Exploring a nanobody's interface with a BrnT family toxin

The starting design is a nanobody (VHH) that sits against a BrnT family toxin from Phenylobacterium sp. using all three binding loops, CDR1, CDR2 and CDR3. Every structure and binding outcome here is computed rather than measured.

Target sequence: MSEQETSYFEWDEGKAELNLRKHGISFDDAAYALLGLALTQESSGYEETRFTSICIAEGRLIVVVWTPRDGAIRIISARAARTNERKQYDQAIGRSASARHIGLAKGRPTIG

Starting binder sequence: QVQLVESGGGVVQPGRSLRLSCAASGSNFRIVDMGWYRQAPGKQRELVASIRSSDGSTNYADSVKGRFTISRDNSKNTMYLQMNSLKPEDTAVYYCYALVLDPFGVGVVQLRPYWGQGTQVTVSS

Predicted complex (target, then binder):
Amino acid sequence: MSEQETSYFEWDEGKAELNLRKHGISFDDAAYALLGLALTQESSGYEETRFTSICIAEGRLIVVVWTPRDGAIRIISARAARTNERKQYDQAIGRSASARHIGLAKGRPTIG
Amino acid sequence: QVQLVESGGGVVQPGRSLRLSCAASGSNFRIVDMGWYRQAPGKQRELVASIRSSDGSTNYADSVKGRFTISRDNSKNTMYLQMNSLKPEDTAVYYCYALVLDPFGVGVVQLRPYWGQGTQVTVSS
């Protein structure tokens, strides 16, 4: 894992340990998932802007809550996607792939 | 895809000021964070200042607080760094950066960092 690929991510180590215990998902894996194709929504109504991303970690769908902070991306939580969230992701990816077949470049997940 | 172009670097005497600019251009992109890093010879690249797109909140390295000011012009997709009271220790290549949500489809994005090519700032007698 290259330092440049993950140098923009930060998190609270205590929360990362708790999240791994509760959900079986490391924040390292969540960071890599965020670099791939993600169905991402901005959360409104918070004092701090947060994003919720449905993305793929090790072949399964997860939901990552994150916020941009001080030149970095702060990971707040990561959990397994629920049934409705998996359906939303599949539908969004399906629509996006169809649009790209009509004349756009192929979609490719990128871990950069 | 996003291109970042810096300008405004140069050679100045201690105590003087410079204003750096970073213009962002490209198609269908959403910037979530922007800022400036610098790298002096033989040193690691360090964050100088950042500005969050959602609320405009700023952060500065301790070494530049009170002397440097970051700002954005929303109408031009351009970010500025006003550098006052420059010191020889500020000598470095200054890079603008942006953290961007690149669109793939409706609501489907890839998070990507983008960097400019750098602009030299030299503070010497």

Numbering is sequential along each chain and follows no antibody scheme. CDR1 and CDR2 meet the target around Glu42, Thr49, Phe51 and the turn from Pro68 to Gly71. CDR3 pairs its backbone with target Ala38 and Thr40, and lays nonpolar side chains against target Tyr8, Leu37, Trp66 and Ile73. Each trial makes replacements in the binder and is compared with the best design so far.

Trial 1. Is this binder improved by valine 32 to isoleucine with glycine 107 to lysine?

Result: It appears not; predicted binding worsens. In CDR1, Val32 rests on target Phe51 and Pro68, while Gly107 in CDR3 pairs with the backbone of target Thr40. Either site may lack room for more bulk, but the variant cannot be placed reliably.

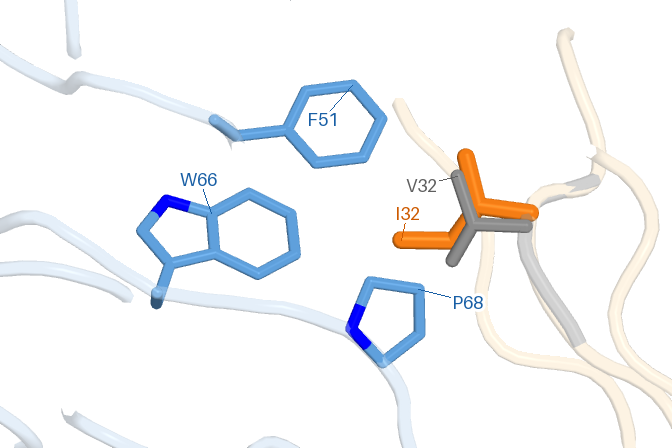
Valine 32 to isoleucine near target Phe51, Trp66 and Pro68, with the old side chain gray, the new one orange and target residues blue. Only one of the repeated predictions is pictured each time, with dashes for its possible hydrogen bonds; the text goes by what most predictions agree on, which may be fewer bonds.

Trial 2. Would valine 32 to tyrosine with tyrosine 97 to leucine make a stronger or weaker binder?

Result: Weaker, by prediction. A large ring replaces the compact valine beside target Phe51, and CDR3 loses the ring lying against target Gly71. No dependable pose emerges, and either replacement could be responsible.

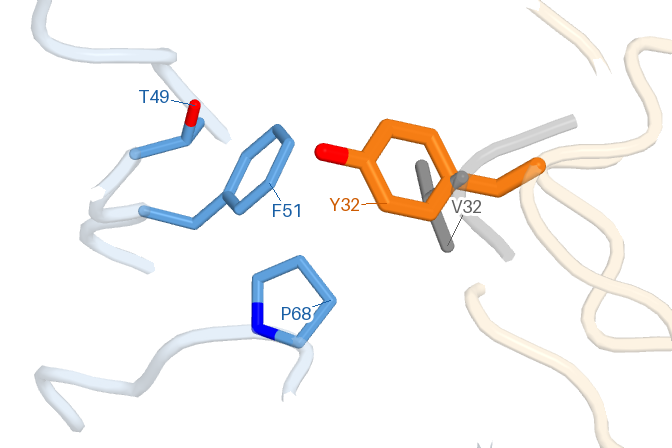
Valine 32 to tyrosine near target Thr49, Phe51 and Pro68.

Trial 3. Should the serine 50 to glycine variant bind worse than the best design so far?

Result: Yes, it is predicted to bind far worse. Ser50 in CDR2 touches target Asp70. Glycine removes that side chain and may loosen the backbone, though the variant's placement is uncertain. The starting design stays.

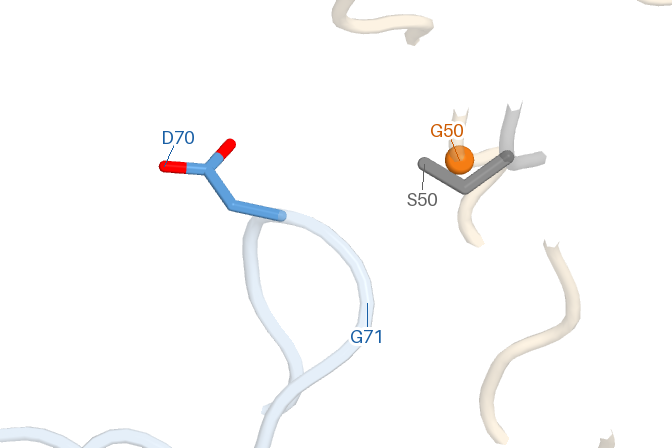
Serine 50 to glycine near target Asp70 and Gly71.

Trial 4. Is this binder improved by proline 113 to leucine?

Result: It appears so; predicted binding improves. Like proline, leucine at this CDR3 position lies against target Tyr8, but its backbone also hydrogen-bonds to that residue. Removing the proline ring frees a backbone NH, which may explain the gain. Binder Asp33 and Tyr37 also gain bonds to the backbone of target Asp70, while binder Arg112 loses one to target Leu35. Leu113 is carried forward.

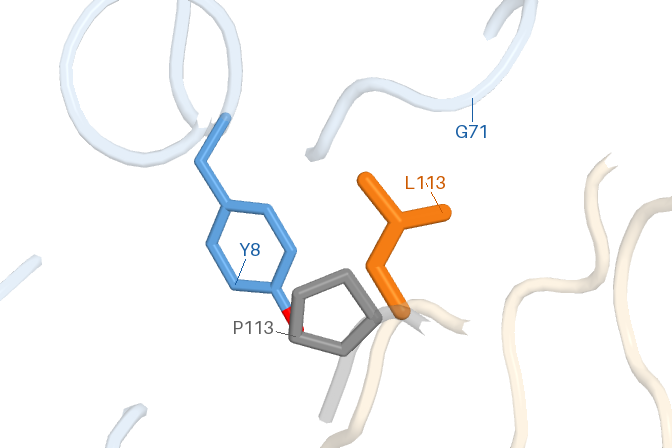
Proline 113 to leucine near target Tyr8 and Gly71.

Trial 5. Would serine 50 to glycine with tyrosine 97 to isoleucine strengthen or weaken binding?

Result: Predicted binding is much weaker. Ser50 now hydrogen-bonds to target Asp70, and Tyr97 to the backbone of target Gly71. Losing both hydroxyls plausibly releases this turn, but there is no trustworthy pose to confirm it.

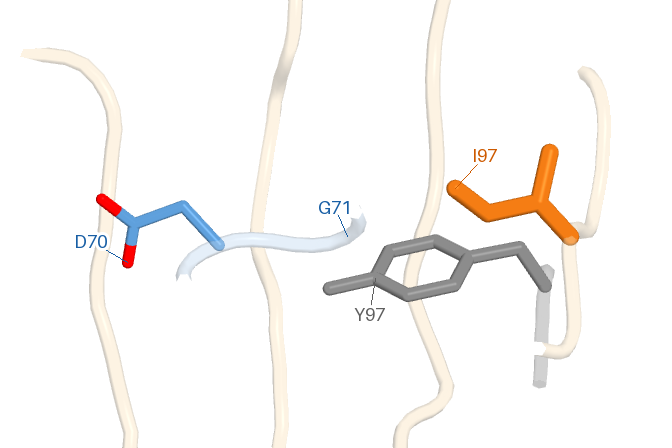
Tyrosine 97 to isoleucine near target Asp70 and Gly71.

Trial 6. Should the leucine 111 to lysine variant bind worse than the best design so far?

Result: Yes, far worse in the prediction. Leu111 in CDR3 nestles against target Trp66 and Ile73. The variant cannot be positioned with confidence, probably because burying a charge on this nonpolar patch is costly.

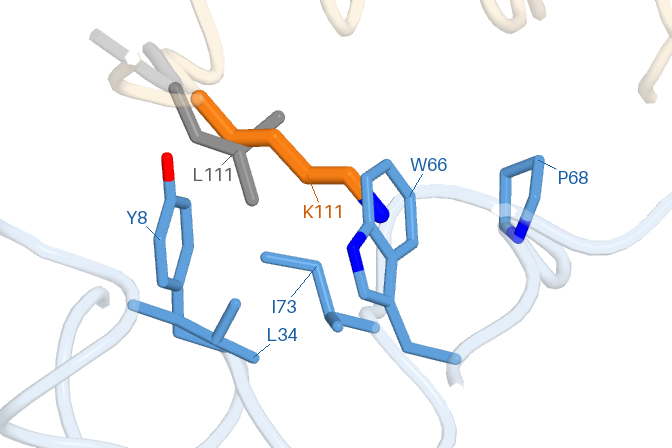
Leucine 111 to lysine, laid onto the earlier design's pose, near target Leu34, Trp66 and Ile73.

Trial 7. Is this binder improved by valine 109 to threonine?

Result: It appears so; modelled binding strengthens. Both residues make the same backbone hydrogen bond from CDR3 to target Ala38, so local contacts do not explain the gain. Elsewhere, binder Arg52 gains a salt bridge with target Glu48, and the backbones of binder Leu4 and Val106 bond to target Ser2 and Ser96, respectively. Thr109 is kept.

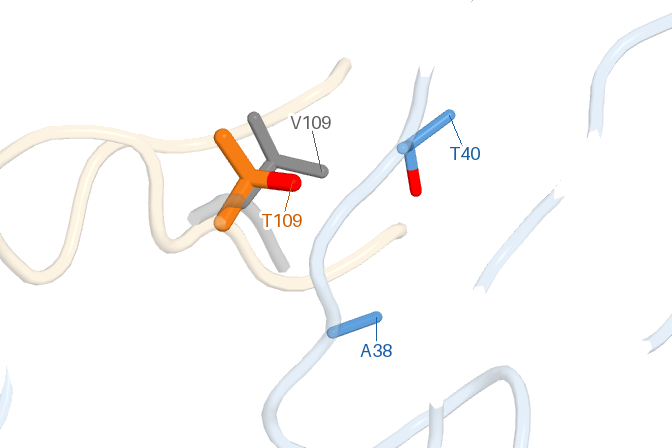
Valine 109 to threonine near target Ala38 and Thr40.

Trial 8. Would valine 106 to aspartate make a stronger or weaker binder?

Result: Much weaker, as computed. Val106 in CDR3 leans on target Arg95 and bonds through its backbone to target Ser96. Aspartate might seem a good partner for arginine, yet no reliable pose results. The cost of stripping water from its charge may outweigh any attraction.

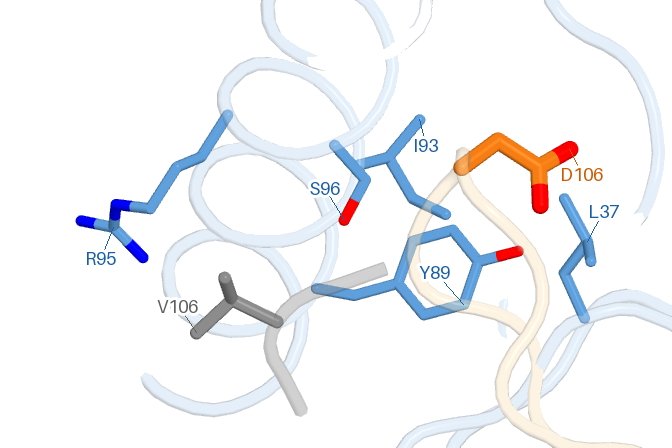
Valine 106 to aspartate, laid onto the earlier design's pose, near target Ile93, Arg95 and Ser96.

Trial 9. Should leucine 99 to glycine with phenylalanine 104 to leucine worsen binding?

Result: Yes, predicted binding falls sharply. In CDR3, Leu99 covers target Pro68 and Ile73, and Phe104 meets target Leu37, Ser96 and Arg100. Afterward the binder shifts, with Gly99 only grazing target Tyr8 and Leu104 brushing target Leu37, Ser96 and Ile102. Lost nonpolar packing is the likely cause, though each replacement's share is unknown.

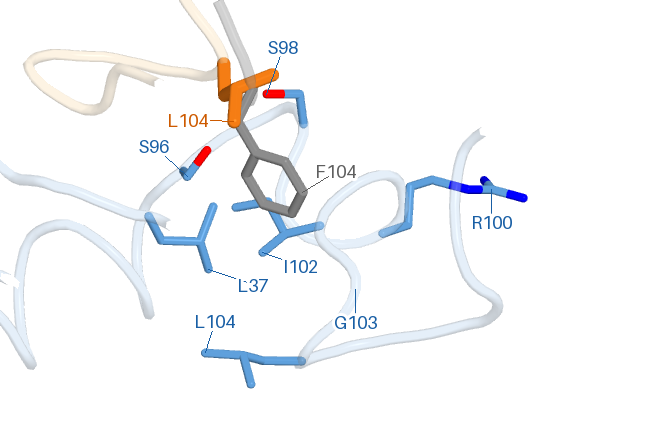
Phenylalanine 104 to leucine near target Leu37, Ser96, Arg100 and Ile102.

Trial 10. Is this binder improved by serine 50 to alanine?

Result: It appears not; computed binding worsens. Alanine still touches target Asp70 but loses serine's hydrogen bond, and binder Arg52 loses its salt bridge. Together with the glycine result, this suggests that both the small side chain and its hydroxyl matter.

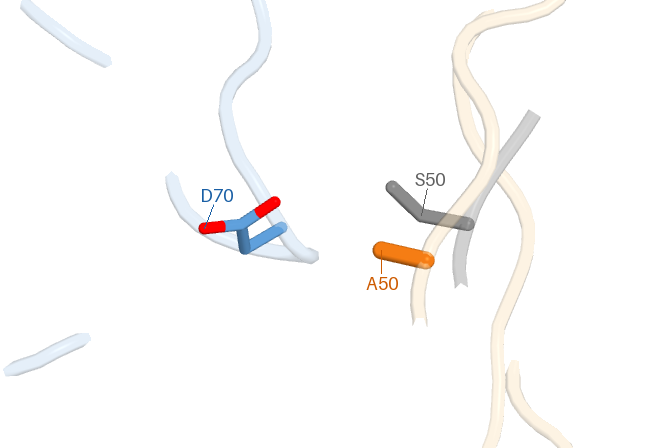
Serine 50 to alanine beside target Asp70.

Trial 11. Would leucine 111 to phenylalanine make a stronger or weaker binder?

Result: Much weaker, by prediction. Phenylalanine is nonpolar, like target Trp66 and Ile73, yet the variant finds no convincing placement. Since lysine also fares badly, this site probably needs leucine's shape as well as its oily character.

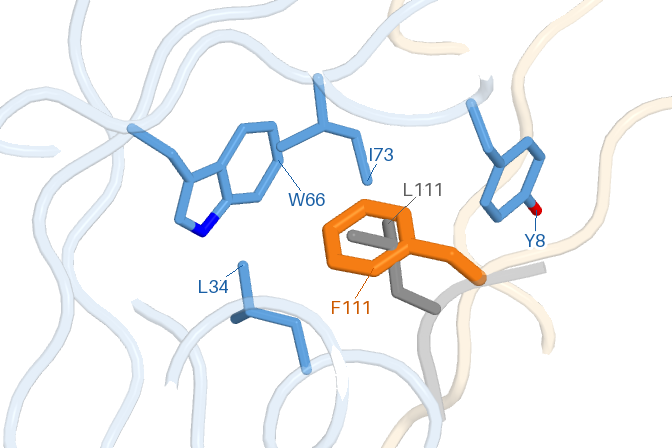
Leucine 111 to phenylalanine near target Leu34, Trp66 and Ile73.

Trial 12. Should the serine 54 to threonine variant bind worse than the best design so far?

Result: No, it is expected to bind about the same. Threonine preserves the CDR2 hydrogen bond to target Thr49 and also touches target Glu42. Binder Asp55 gains a bond to target Thr49, while bonds to target Met1 and Glu3 disappear, perhaps offsetting the gains. Ser54 stays.

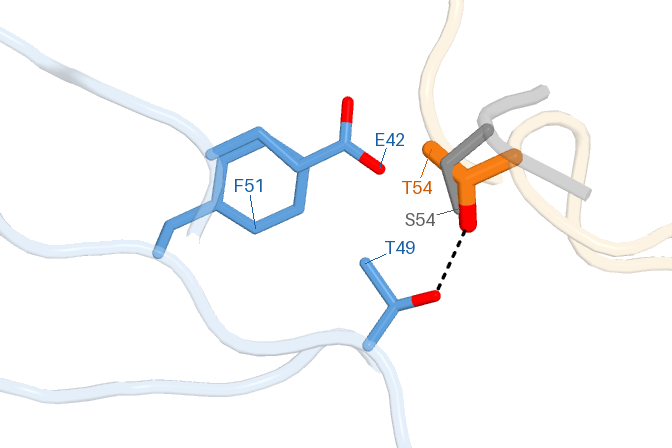
Serine 54 to threonine near target Glu42, Thr49 and Phe51.

Trial 13. Is this binder improved by tyrosine 97 to aspartate with tyrosine 114 to serine?

Result: It appears not; predicted binding worsens greatly. Tyr97 lies against target Asp70 and Gly71, and Tyr114, also in CDR3, against target Gln4. Both rings are lost, and the new aspartate may repel target Asp70, although the variant's contacts are too uncertain to read.

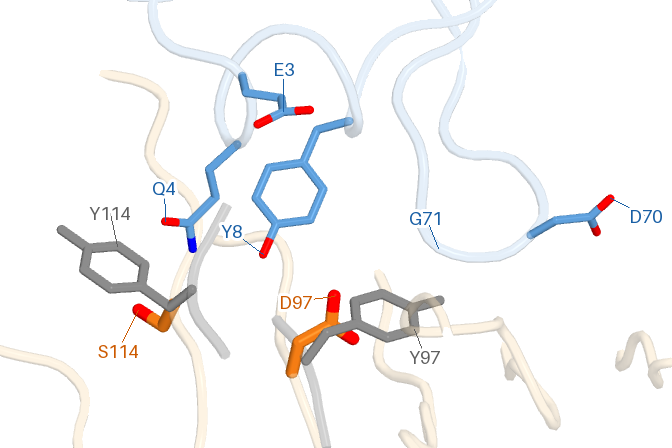
Tyrosine 97 to aspartate and tyrosine 114 to serine near target Gln4, Asp70 and Gly71.

Trial 14. Would leucine 101 to isoleucine make a stronger or weaker binder?

Result: Much weaker, as modelled. This CDR3 residue trades contact with target Thr40 for target Phe51, and binder Arg52 loses its salt bridge. Branching nearer the backbone may disturb the loop, but the contacts hardly explain so large a drop.

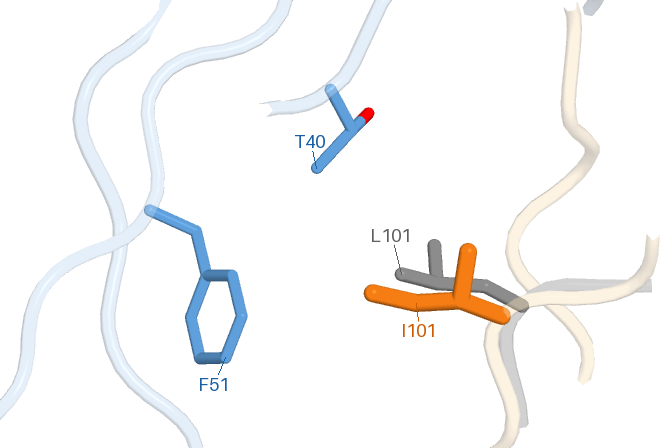
Leucine 101 to isoleucine near target Thr40 and Phe51.

Trial 15. Should leucine 99 to phenylalanine with valine 106 to proline worsen binding?

Result: No, predicted binding improves. Where Leu99 touches target Pro68 and Ile73, Phe99 spans target Tyr8, Gly71, Ala72 and Ile73. Pro106 rests on target Ser96 and Ala99, giving up valine's contact with target Arg95 and its backbone bond. The binder shifts, bringing its framework residues Tyr37 and Leu47 onto target Gly71, while its Asp33 loses hydrogen bonds to that turn. The ring may fill space better and proline may steady the loop, but neither is tested alone. Both are carried forward.

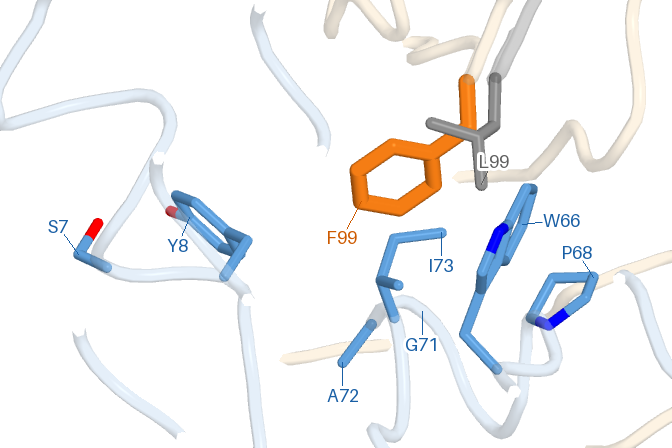
Leucine 99 to phenylalanine near target Tyr8, Pro68, Gly71, Ala72 and Ile73.

Trial 16. Is this binder improved by aspartate 33 to glutamate with serine 57 to arginine?

Result: It appears not; predicted binding is about the same. In CDR1, the longer Glu33 keeps aspartate's contact with target Pro68 and adds hydrogen bonds to the target backbone from Arg69 to Gly71. Position 57 in CDR2 makes no lasting contact either way. The contacts do not reveal why the extra bonds bring no gain, and neither replacement is kept.

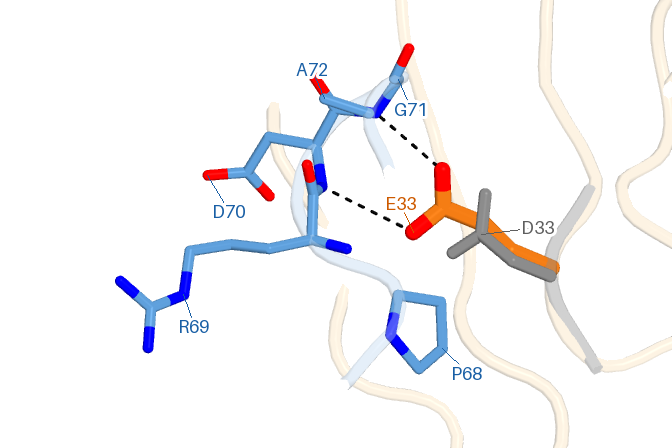
Aspartate 33 to glutamate near target Pro68, Arg69, Asp70 and Gly71.

The best design overall comes from trial 15. It carries Phe99, Pro106, Thr109 and Leu113, has a confidently modelled interface, and is predicted to bind far better than the start.

Final binder sequence: QVQLVESGGGVVQPGRSLRLSCAASGSNFRIVDMGWYRQAPGKQRELVASIRSSDGSTNYADSVKGRFTISRDNSKNTMYLQMNSLKPEDTAVYYCYAFVLDPFGPGVTQLRLYWGQGTQVTVSS

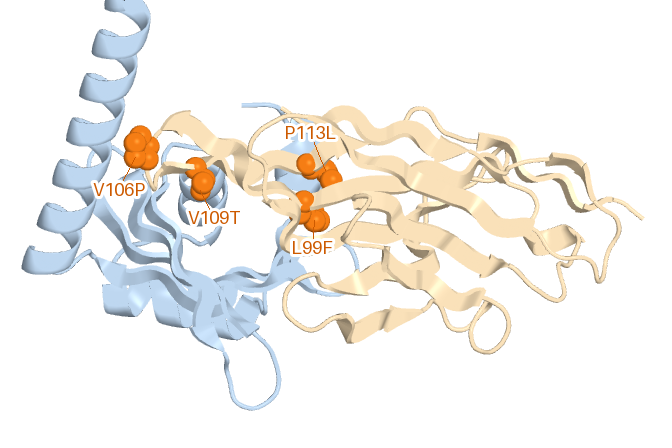
The whole final complex, with the target pale blue, the binder pale orange and side chains that differ from the start as orange spheres.

The predictions favor a binder whose CDR3 pairs with the backbone of target Ala38 and fits nonpolar side chains around it. That means binder Phe99 and Leu111 on target Ile73, binder Leu101 on target Trp66, binder Leu113 on target Tyr8, and binder Phe104 and Val108 on target Leu37. Threonine is preferred to valine at binder position 109, and proline suits 106 when paired with Phe99. Near the target's turn at Asp70 and Gly71, the predictions favor the small hydroxyl of binder Ser50 and, judging only from paired replacements, the ring of binder Tyr97. Binder Arg30 and Arg52 add salt bridges to target Glu42 and Glu48.

In the binder, the predictions argue against lysine or phenylalanine at 111, aspartate at 106, isoleucine at 101, trimming Ser50, and shrinking 99 and 104 together. Shape seems to matter as much as chemical class, and extra hydrogen bonds alone do not guarantee stronger predicted binding.